The starting design was a 94-residue minibinder that laid its β-sheet against the helices of a plasmid stabilization protein from Sphingomonadales.

Target sequence: MIEFSSGARRDLKDIFDWIAKDSPATALRIIGRLRQNIEILADFLQLGKVGRIENTFELSVSGLPYIVIYRLGFGGKPDNILIEAIVHTSRKYPSVE

Starting binder: DDAFLMHKADGSTSPEEIAKKVVEALREKGLKLKDPKKKPVPVSDAFDVPADDPNQAVNIYMKPDDGSTFVLVSIKNGKNANALAAAIEKKLKQ

Modelled complex:
């Protein structure tokens, strides 16, 4: 099962809103491609590389400047996937704190 | 909190029926929504769904996706996003 954190949902909304200022059709297409890549994780849980943050994985989305940050085993179920964040490759990750 | 939800619907289900099902699912979860109104935009099918609460809003976007319809639901001030997603998913399977 794939779940999205509130942060990941906000990331998707921010991506959509930014692109939709110019083209709502393009924004919808890009979100659809992100979804398609994320759905592949249901069959290939470790497709992403080991992430920079402990207990995370990072999936580079082919043809798009985005990285999907996710965890496995959410809720005590080894096949559960939690999408933590979706970040643009030009942005600093992890954030400076 | 905003909710930003992604779903698939049967490609044979009309955009208007998909919008009705999404609104029905959200109403069953307690959102006080008015009827969906088709947006006059030169893009894929889109609907505004006004709410009784002026701080809440729902927007539904759709596009064809390989024999299905990709459905994107943006909810301003939508609490319990995962519960709303589950309700929409169930309704779209009916």
């Amino acid at each position: 099962m794939i779940e999205f954190s509130s942060g990941a949902r906000r990331d998707l909304k921010d991506i959509f809103d930014w692109i939709a200022k110019d083209s709502p059709a393009t924004a919808l297409r890009i979100i659809g491609r992100l979804r398609q890549n994320i759905e592949i994780l249901a069959d290939f849980l470790q497709l992403g590389k080991v992430g920079r943050i402990e207990n995370t994985f990072e999936l580079s989305v082919s043809g798009l400047p985005y990285i999907v940050i996710y965890r496995l085993g959410f809720g005590g179920k080894p096949d559960n996937i939690l999408i933590e964040a979706i970040v643009h490759t030009s942005r600093k990750y992890p954030s400076v704190e | 909190d905003d909710a930003f939800l992604m779903h698939k619907a049967d490609g044979s289900t009309s955009p208007e029926e998909i919008a009705k099902k999404v609104v029905e699912a959200l109403r069953e979860k307690g959102l006080k929504l008015k009827d969906p109104k088709k947006k006059p935009v030169p893009v894929s099918d889109a609907f505004d769904v006004p709410a009784d609460d002026p701080n809440q809003a729902v927007n539904i976007y759709m596009k064809p996706d390989d024999g299905s319809t990709f459905v994107l639901v943006s909810i301003k001030n939508g609490k319990n996003a995962n519960a709303l997603a589950a309700a929409i998913e169930k309704k779209l399977k009916q």

The binder's Phe4, Met6, Tyr61, Phe70 and Leu72 covered a hydrophobic patch built around the target's Leu12, Phe16, Leu28 and Ile31. At the rim, binder Asn82 hydrogen-bonded to target Arg9, and binder Asp65 met target Arg35 and Gln36.

All structures and outcomes here came from computation, not from experiment. Each candidate carried replacements in the best binder so far, called the reference, which at first was the starting design.

## Candidate 1: Phe4 and Tyr61

With isoleucine in place of Phe4 and valine in place of Tyr61, the model reported greatly impaired binding. Binder Phe4 had nestled among target Arg9, Leu12, Lys13, Phe16 and Ile31, while binder Tyr61 rested on target Phe16 and Leu28. The candidate could not be placed reliably on the target. Shorter, branched side chains probably could not fill the space left by the rings, though the two effects could not be separated.

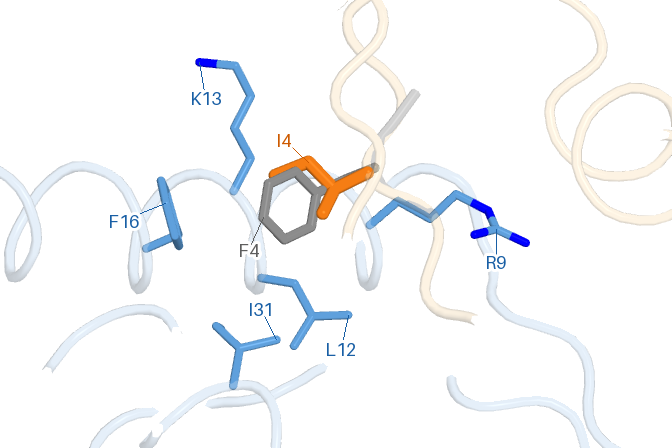
Isoleucine (orange) in place of Phe4 (gray), overlaid on the starting pose, with target Arg9, Leu12, Lys13, Phe16 and Ile31 in blue. Here and below, any dashes link polar atoms that lie close in one sampled model; some don't hold up in repeat predictions, and the text doesn't count them.

## Candidate 2: Val43 and Lys63

Given glycine in place of both Val43 and Lys63, the model expected improved binding. The valine had leaned on target Ala25, and the lysine on target Leu28 and Arg29. The glycines gave up nearly all of this, while binder Val41 reached target Pro24 and binder Phe4 and Leu72 drew away from target Ile31. Removing bulk, or a positive charge beside an arginine, may have let the sheet settle differently. The pair was carried forward as the reference.

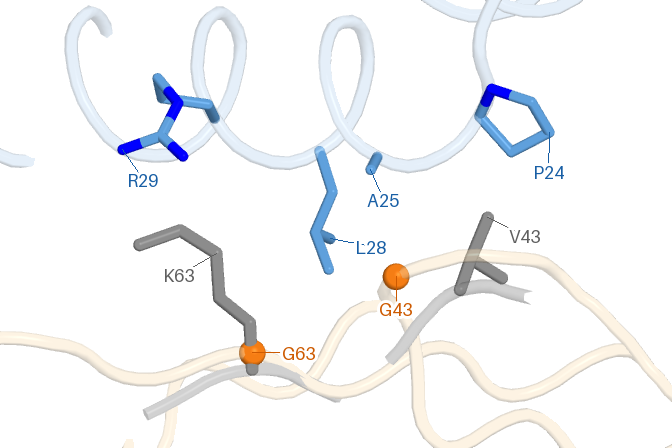
Glycines in place of Val43 and Lys63, beside target Pro24, Ala25, Leu28 and Arg29.

## Candidate 3: Ala85

Methionine in place of Ala85 shifted predicted binding unfavorably. It lay against target Arg9, which the alanine had only grazed, but binder Ala81 lost its own contact with that arginine and binder Asn82 lost its hydrogen bond to target Glu3. The longer side chain seemed to displace useful neighbors.

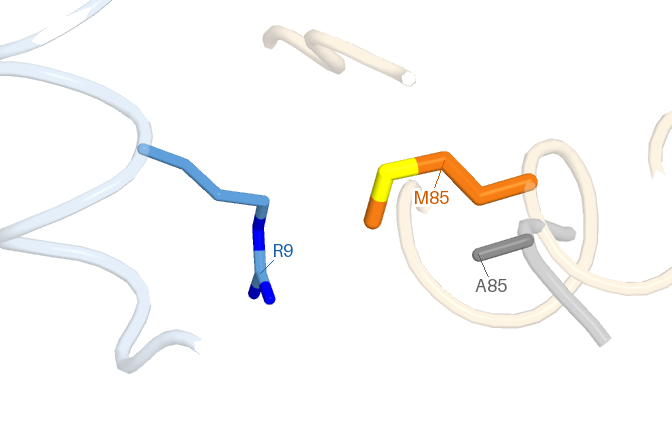
Methionine in place of Ala85, next to target Arg9.

## Candidate 4: Phe4

The model suggested that proline in place of Phe4 severely hindered recognition of the target. No dependable bound arrangement emerged. Besides burying its ring, the phenylalanine had made a backbone hydrogen bond to target Arg9. Proline lacks both an aromatic ring and a backbone NH, and it fits poorly in strands, so it probably disturbed packing and backbone alike.

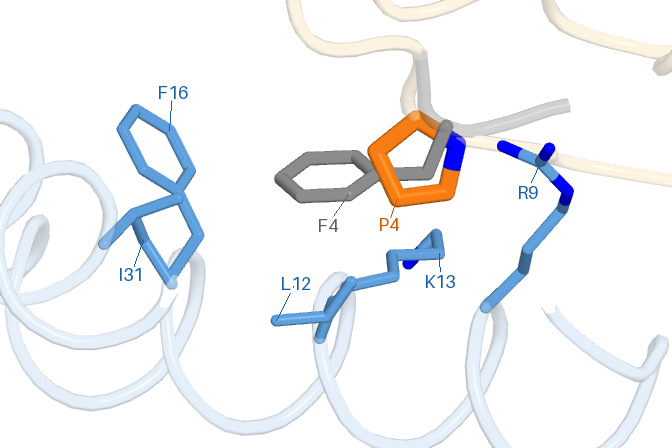
Proline in place of Phe4, with target Arg9, Leu12, Lys13 and Phe16.

## Candidate 5: Gly43

Isoleucine in place of Gly43 was predicted to come out behind the reference. It restored packing against target Ala25, but binder Val41 left target Pro24 and binder Asn82 no longer rested on target Glu3. A branched side chain at this loop position may have propped the binder away from a better fit.

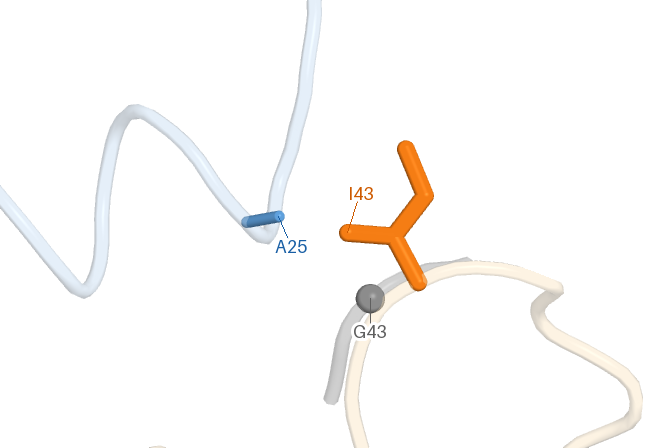
Isoleucine in place of Gly43, near target Ala25.

## Candidate 6: Phe4 and Asp65

For tryptophan in place of Phe4 and serine in place of Asp65, the model returned greatly impaired binding. In the reference, the phenylalanine sat against target Leu12 and Phe16, and the aspartate hydrogen-bonded to target Gln36. The candidate had no trustworthy pose to compare. Tryptophan may have been too large, but the serine could also have contributed.

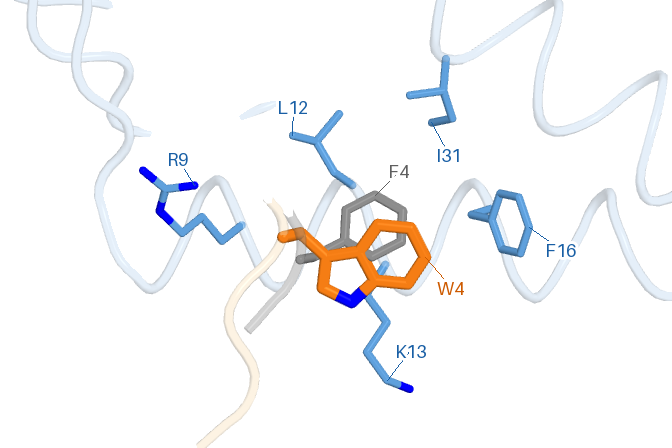
Tryptophan in place of Phe4, with target Arg9, Leu12, Lys13 and Phe16.

## Candidate 7: Phe4

Given tyrosine in place of Phe4, the model expected sharply diminished binding. One added hydroxyl was enough to leave the binder without a convincing position on the target. The pocket formed by target Arg9, Leu12, Lys13 and Phe16 presumably offered that group too little room or no hydrogen-bonding partner, and burying an unpaired polar group is costly.

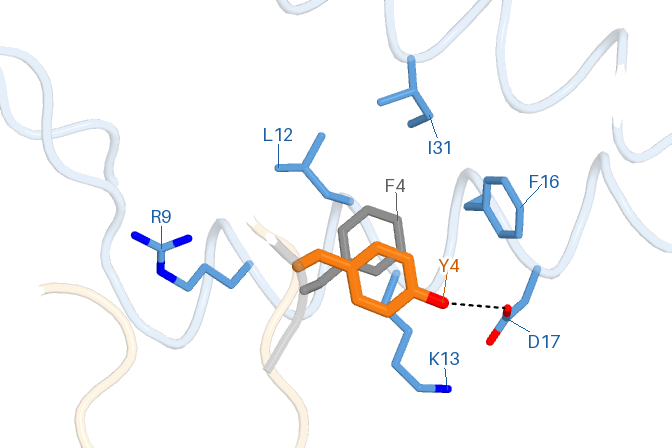
Tyrosine in place of Phe4, with target Leu12, Lys13, Phe16 and Asp17.

## Candidate 8: Asn82

Methionine in place of Asn82 moved computed binding in an unfavorable direction. The asparagine had hydrogen-bonded to both Glu3 and Arg9 of the target, whereas methionine merely brushed the glutamate. An amide can donate and accept hydrogen bonds, which likely suited this charged edge better than a hydrophobic chain did.

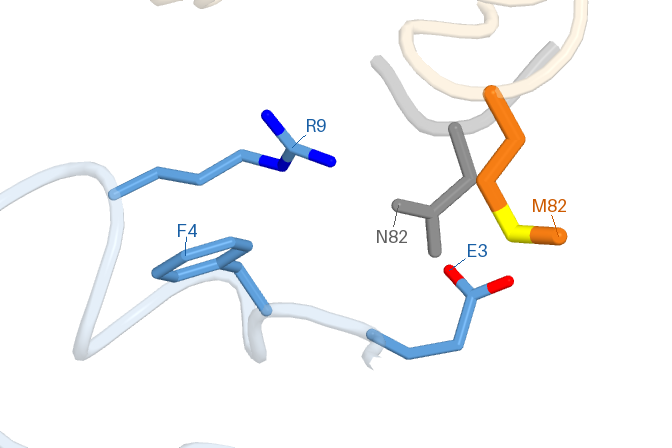
Methionine in place of Asn82, facing the target's Glu3, Phe4 and Arg9.

## Candidate 9: Met6 and Lys8

Modelling suggested that glutamine in place of Met6, together with threonine in place of Lys8, hindered recognition. The methionine had reached the target's Phe4, Leu12, Ile31 and Arg35. Glutamine kept only the arginine, with a backbone hydrogen bond to it. The lysine had held no consistent contact in the reference, and threonine scarcely met target Arg35. Lost hydrophobic packing was a plausible cause, although neither replacement was made alone.

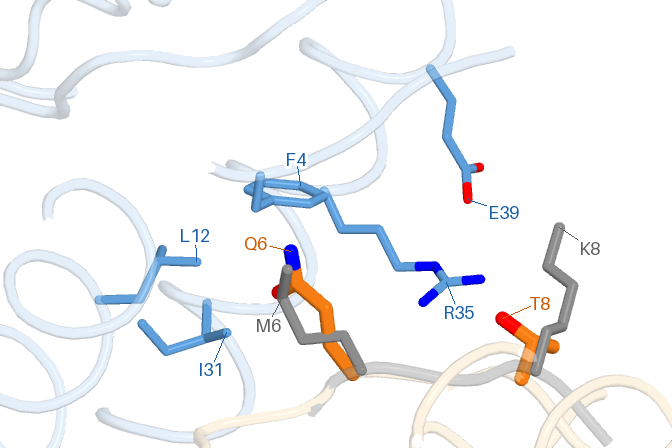
Glutamine in place of Met6 and threonine in place of Lys8, with the target's Phe4, Leu12, Ile31 and Arg35.

## Candidate 10: Asp65

Glutamine in place of Asp65 was expected to finish ahead of the reference. The aspartate had hydrogen-bonded to target Gln36. Glutamine lay across target Gly32 and Gln36 and bonded to the glycine's backbone, while binder Asp66 took over the bond to Gln36. Glycine leaves a helix backbone exposed, which probably suited a longer side chain able to donate a hydrogen bond. Although binder Asn82 lost touch with target Glu3, this candidate became the reference.

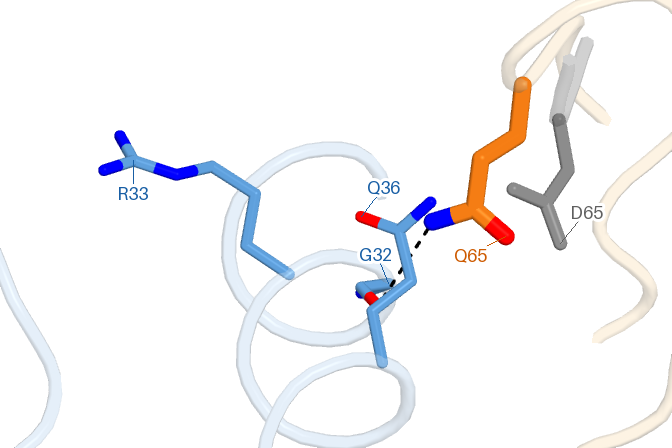
Glutamine in place of Asp65, alongside target Gly32, Arg33 and Gln36.

## Candidate 11: Glu89

The model's verdict on valine in place of Glu89 was greatly impaired binding. The glutamate had only skimmed target Arg35, and valine made no lasting contact, so the contacts did not explain a loss this large. Longer-range charge attraction, or valine's poor fit in a helix, may have mattered.

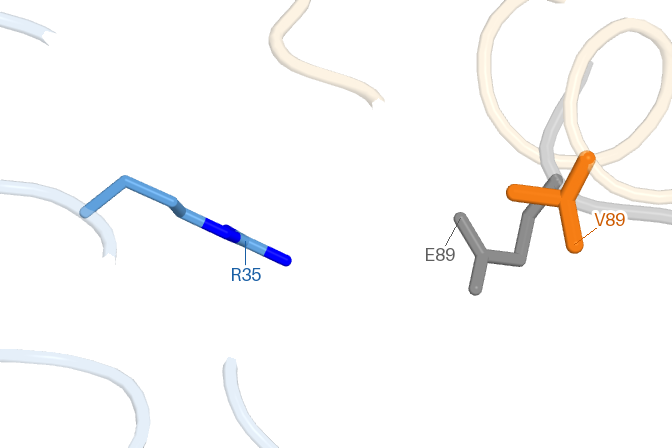
Valine in place of Glu89, with target Arg35.

## Candidate 12: Phe70

Given glutamine in place of Phe70, the model expected essentially unaltered binding. The ring had covered target Leu28, Ile31, Gly32 and Arg35, all of which glutamine touched only lightly. Binder Leu72 regained target Ile31, perhaps compensating, while binder Lys8 came near the like charge of target Arg35. A well-packed residue was thus apparently replaceable, but with no advantage in sight the reference kept phenylalanine.

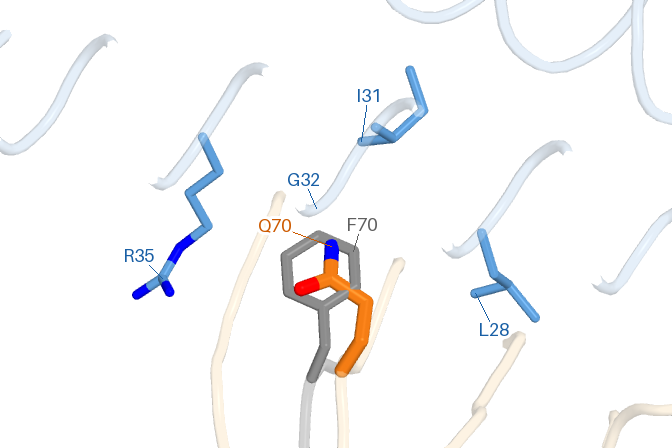
Glutamine in place of Phe70, opposite target Leu28, Ile31, Gly32 and Arg35.

## Candidate 13: His7 and Asn82

Phenylalanine in place of His7 and aspartate in place of Asn82 together shifted predicted binding far below that of the reference. The histidine's faint contact with target Arg35 disappeared, and the aspartate formed a salt bridge with target Arg9 where asparagine had made a hydrogen bond. These modest changes did not account for the size of the drop.

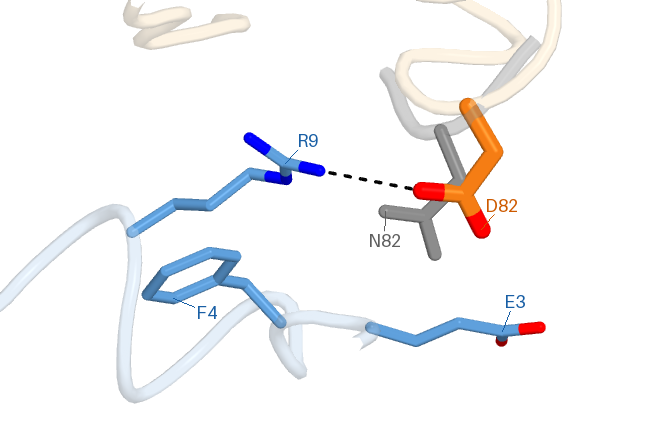
Aspartate in place of Asn82, with the target's Glu3, Phe4 and Arg9.

## Candidate 14: Met6

The model indicated that asparagine in place of Met6 hindered recognition. Asparagine lay against target Arg35 and hydrogen-bonded to it, but gave up methionine's contacts with the target's Phe4, Leu12 and Ile31. This echoed the glutamine of candidate 9, now without a second replacement, and suggested that a polar bond was poor payment for hydrophobic reach.

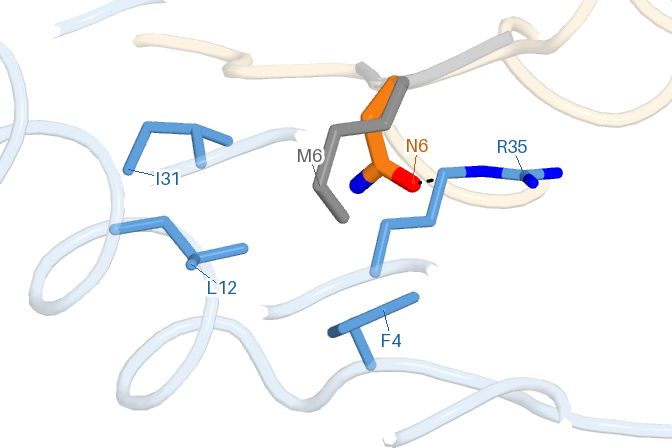
Asparagine in place of Met6, with the target's Phe4, Leu12, Ile31 and Arg35.

## Candidate 15: Phe4 and Gly63

With tryptophan in place of Phe4 and asparagine in place of Gly63, computed binding was severely impaired. Tryptophan kept the backbone bond to target Arg9 and the contacts with Lys13 and Phe16, but no longer packed against Arg9 or Leu12, as though too big to seat fully. The asparagine bonded to the backbone of target Ala25 and pressed on Leu28, which glycine had hardly reached. Either replacement could have hurt, though every candidate that changed binder Phe4 had fared very poorly.

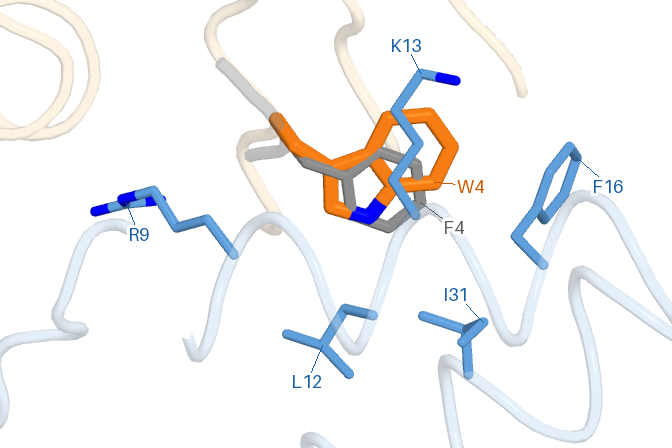
Tryptophan in place of Phe4, among target Arg9, Leu12, Lys13, Phe16 and Ile31.

## Candidate 16: Asn82

Given aspartate in place of Asn82 on its own, the model expected diminished binding. The hydrogen bond to target Arg9 again became a salt bridge, but aspartate cannot donate hydrogen bonds as the amide does, and its charge may have been unwelcome near target Glu3. The loss was smaller than in candidate 13, implying that phenylalanine in place of His7 had added to the damage there.

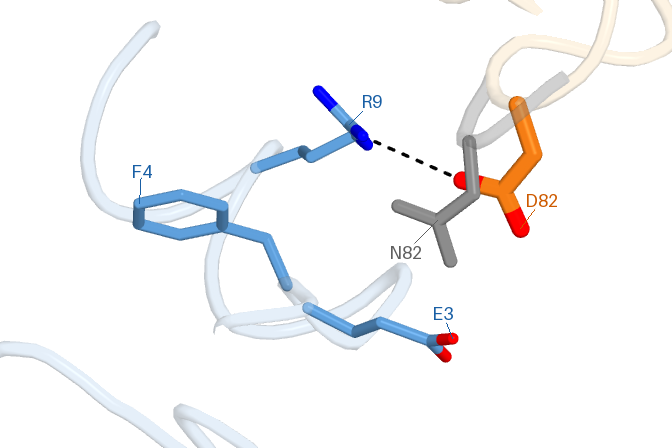
Aspartate in place of Asn82, beside the target's Glu3, Phe4 and Arg9.

## Candidate 17: Ser44

Valine in place of Ser44 shifted predicted binding favorably. Serine had made only glancing contact with target Leu28, whereas valine settled onto both Ala25 and Leu28. Binder Asn82 also regained its packing against target Glu3. A compact hydrophobic side chain apparently extended the binder's cover of the nonpolar patch, and the replacement was kept.

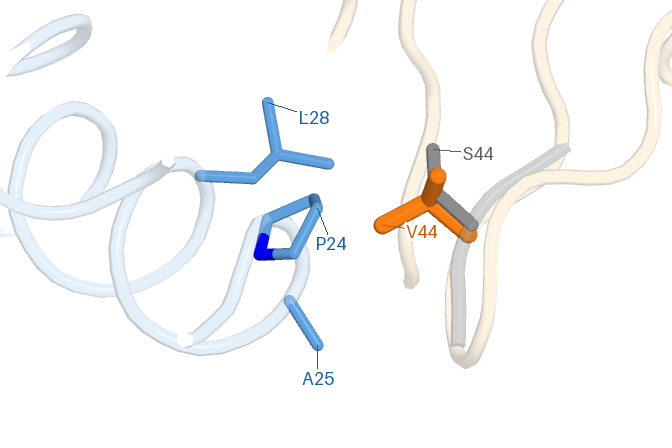
Valine in place of Ser44, with target Pro24, Ala25 and Leu28.

## What the target wants

Candidate 17 was the best design overall, with predicted binding far better than the start. It carried glycine in place of Val43 and Lys63, valine in place of Ser44, and glutamine in place of Asp65.

Final binder: DDAFLMHKADGSTSPEEIAKKVVEALREKGLKLKDPKKKPVPGVDAFDVPADDPNQAVNIYMGPQDGSTFVLVSIKNGKNANALAAAIEKKLKQ

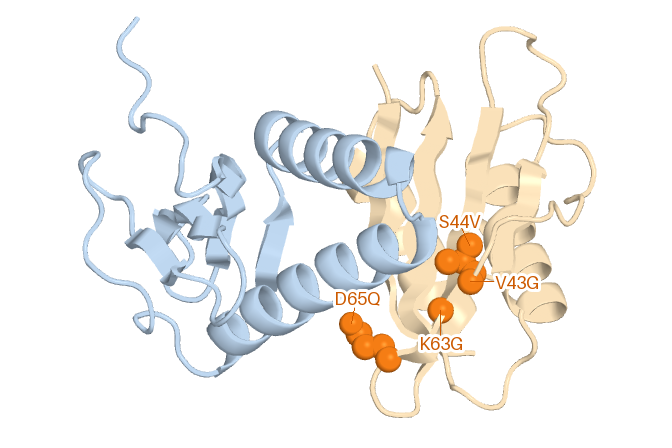
The final complex, with the target pale blue, the binder pale orange, and side chains that differ from the start as orange spheres.

The predictions favored a closely fitted hydrophobic center. Binder position 4 called for phenylalanine against target Leu12 and Phe16, and even tyrosine was poorly tolerated. Position 6 did better with methionine, which reached the target's Phe4, Leu12 and Ile31, than with a polar amide. Binder Tyr61 and Leu72 covered target Phe16 and Leu28, though neither was varied alone, while position 70 accepted glutamine.

Near target Pro24, Ala25 and Leu28, the model preferred glycines at binder positions 43 and 63, with a small hydrophobic side chain at 44. At the polar rim it favored neutral amides: binder Gln65 for target Gly32 and Gln36, and binder Asn82 for the target's Glu3, Arg9 and Phe4 backbone.

The predictions argued against bulk at binder positions 43 and 85, against an acidic or hydrophobic residue at 82, and against treating His7 and Glu89 as free to change simply because they hardly met the target.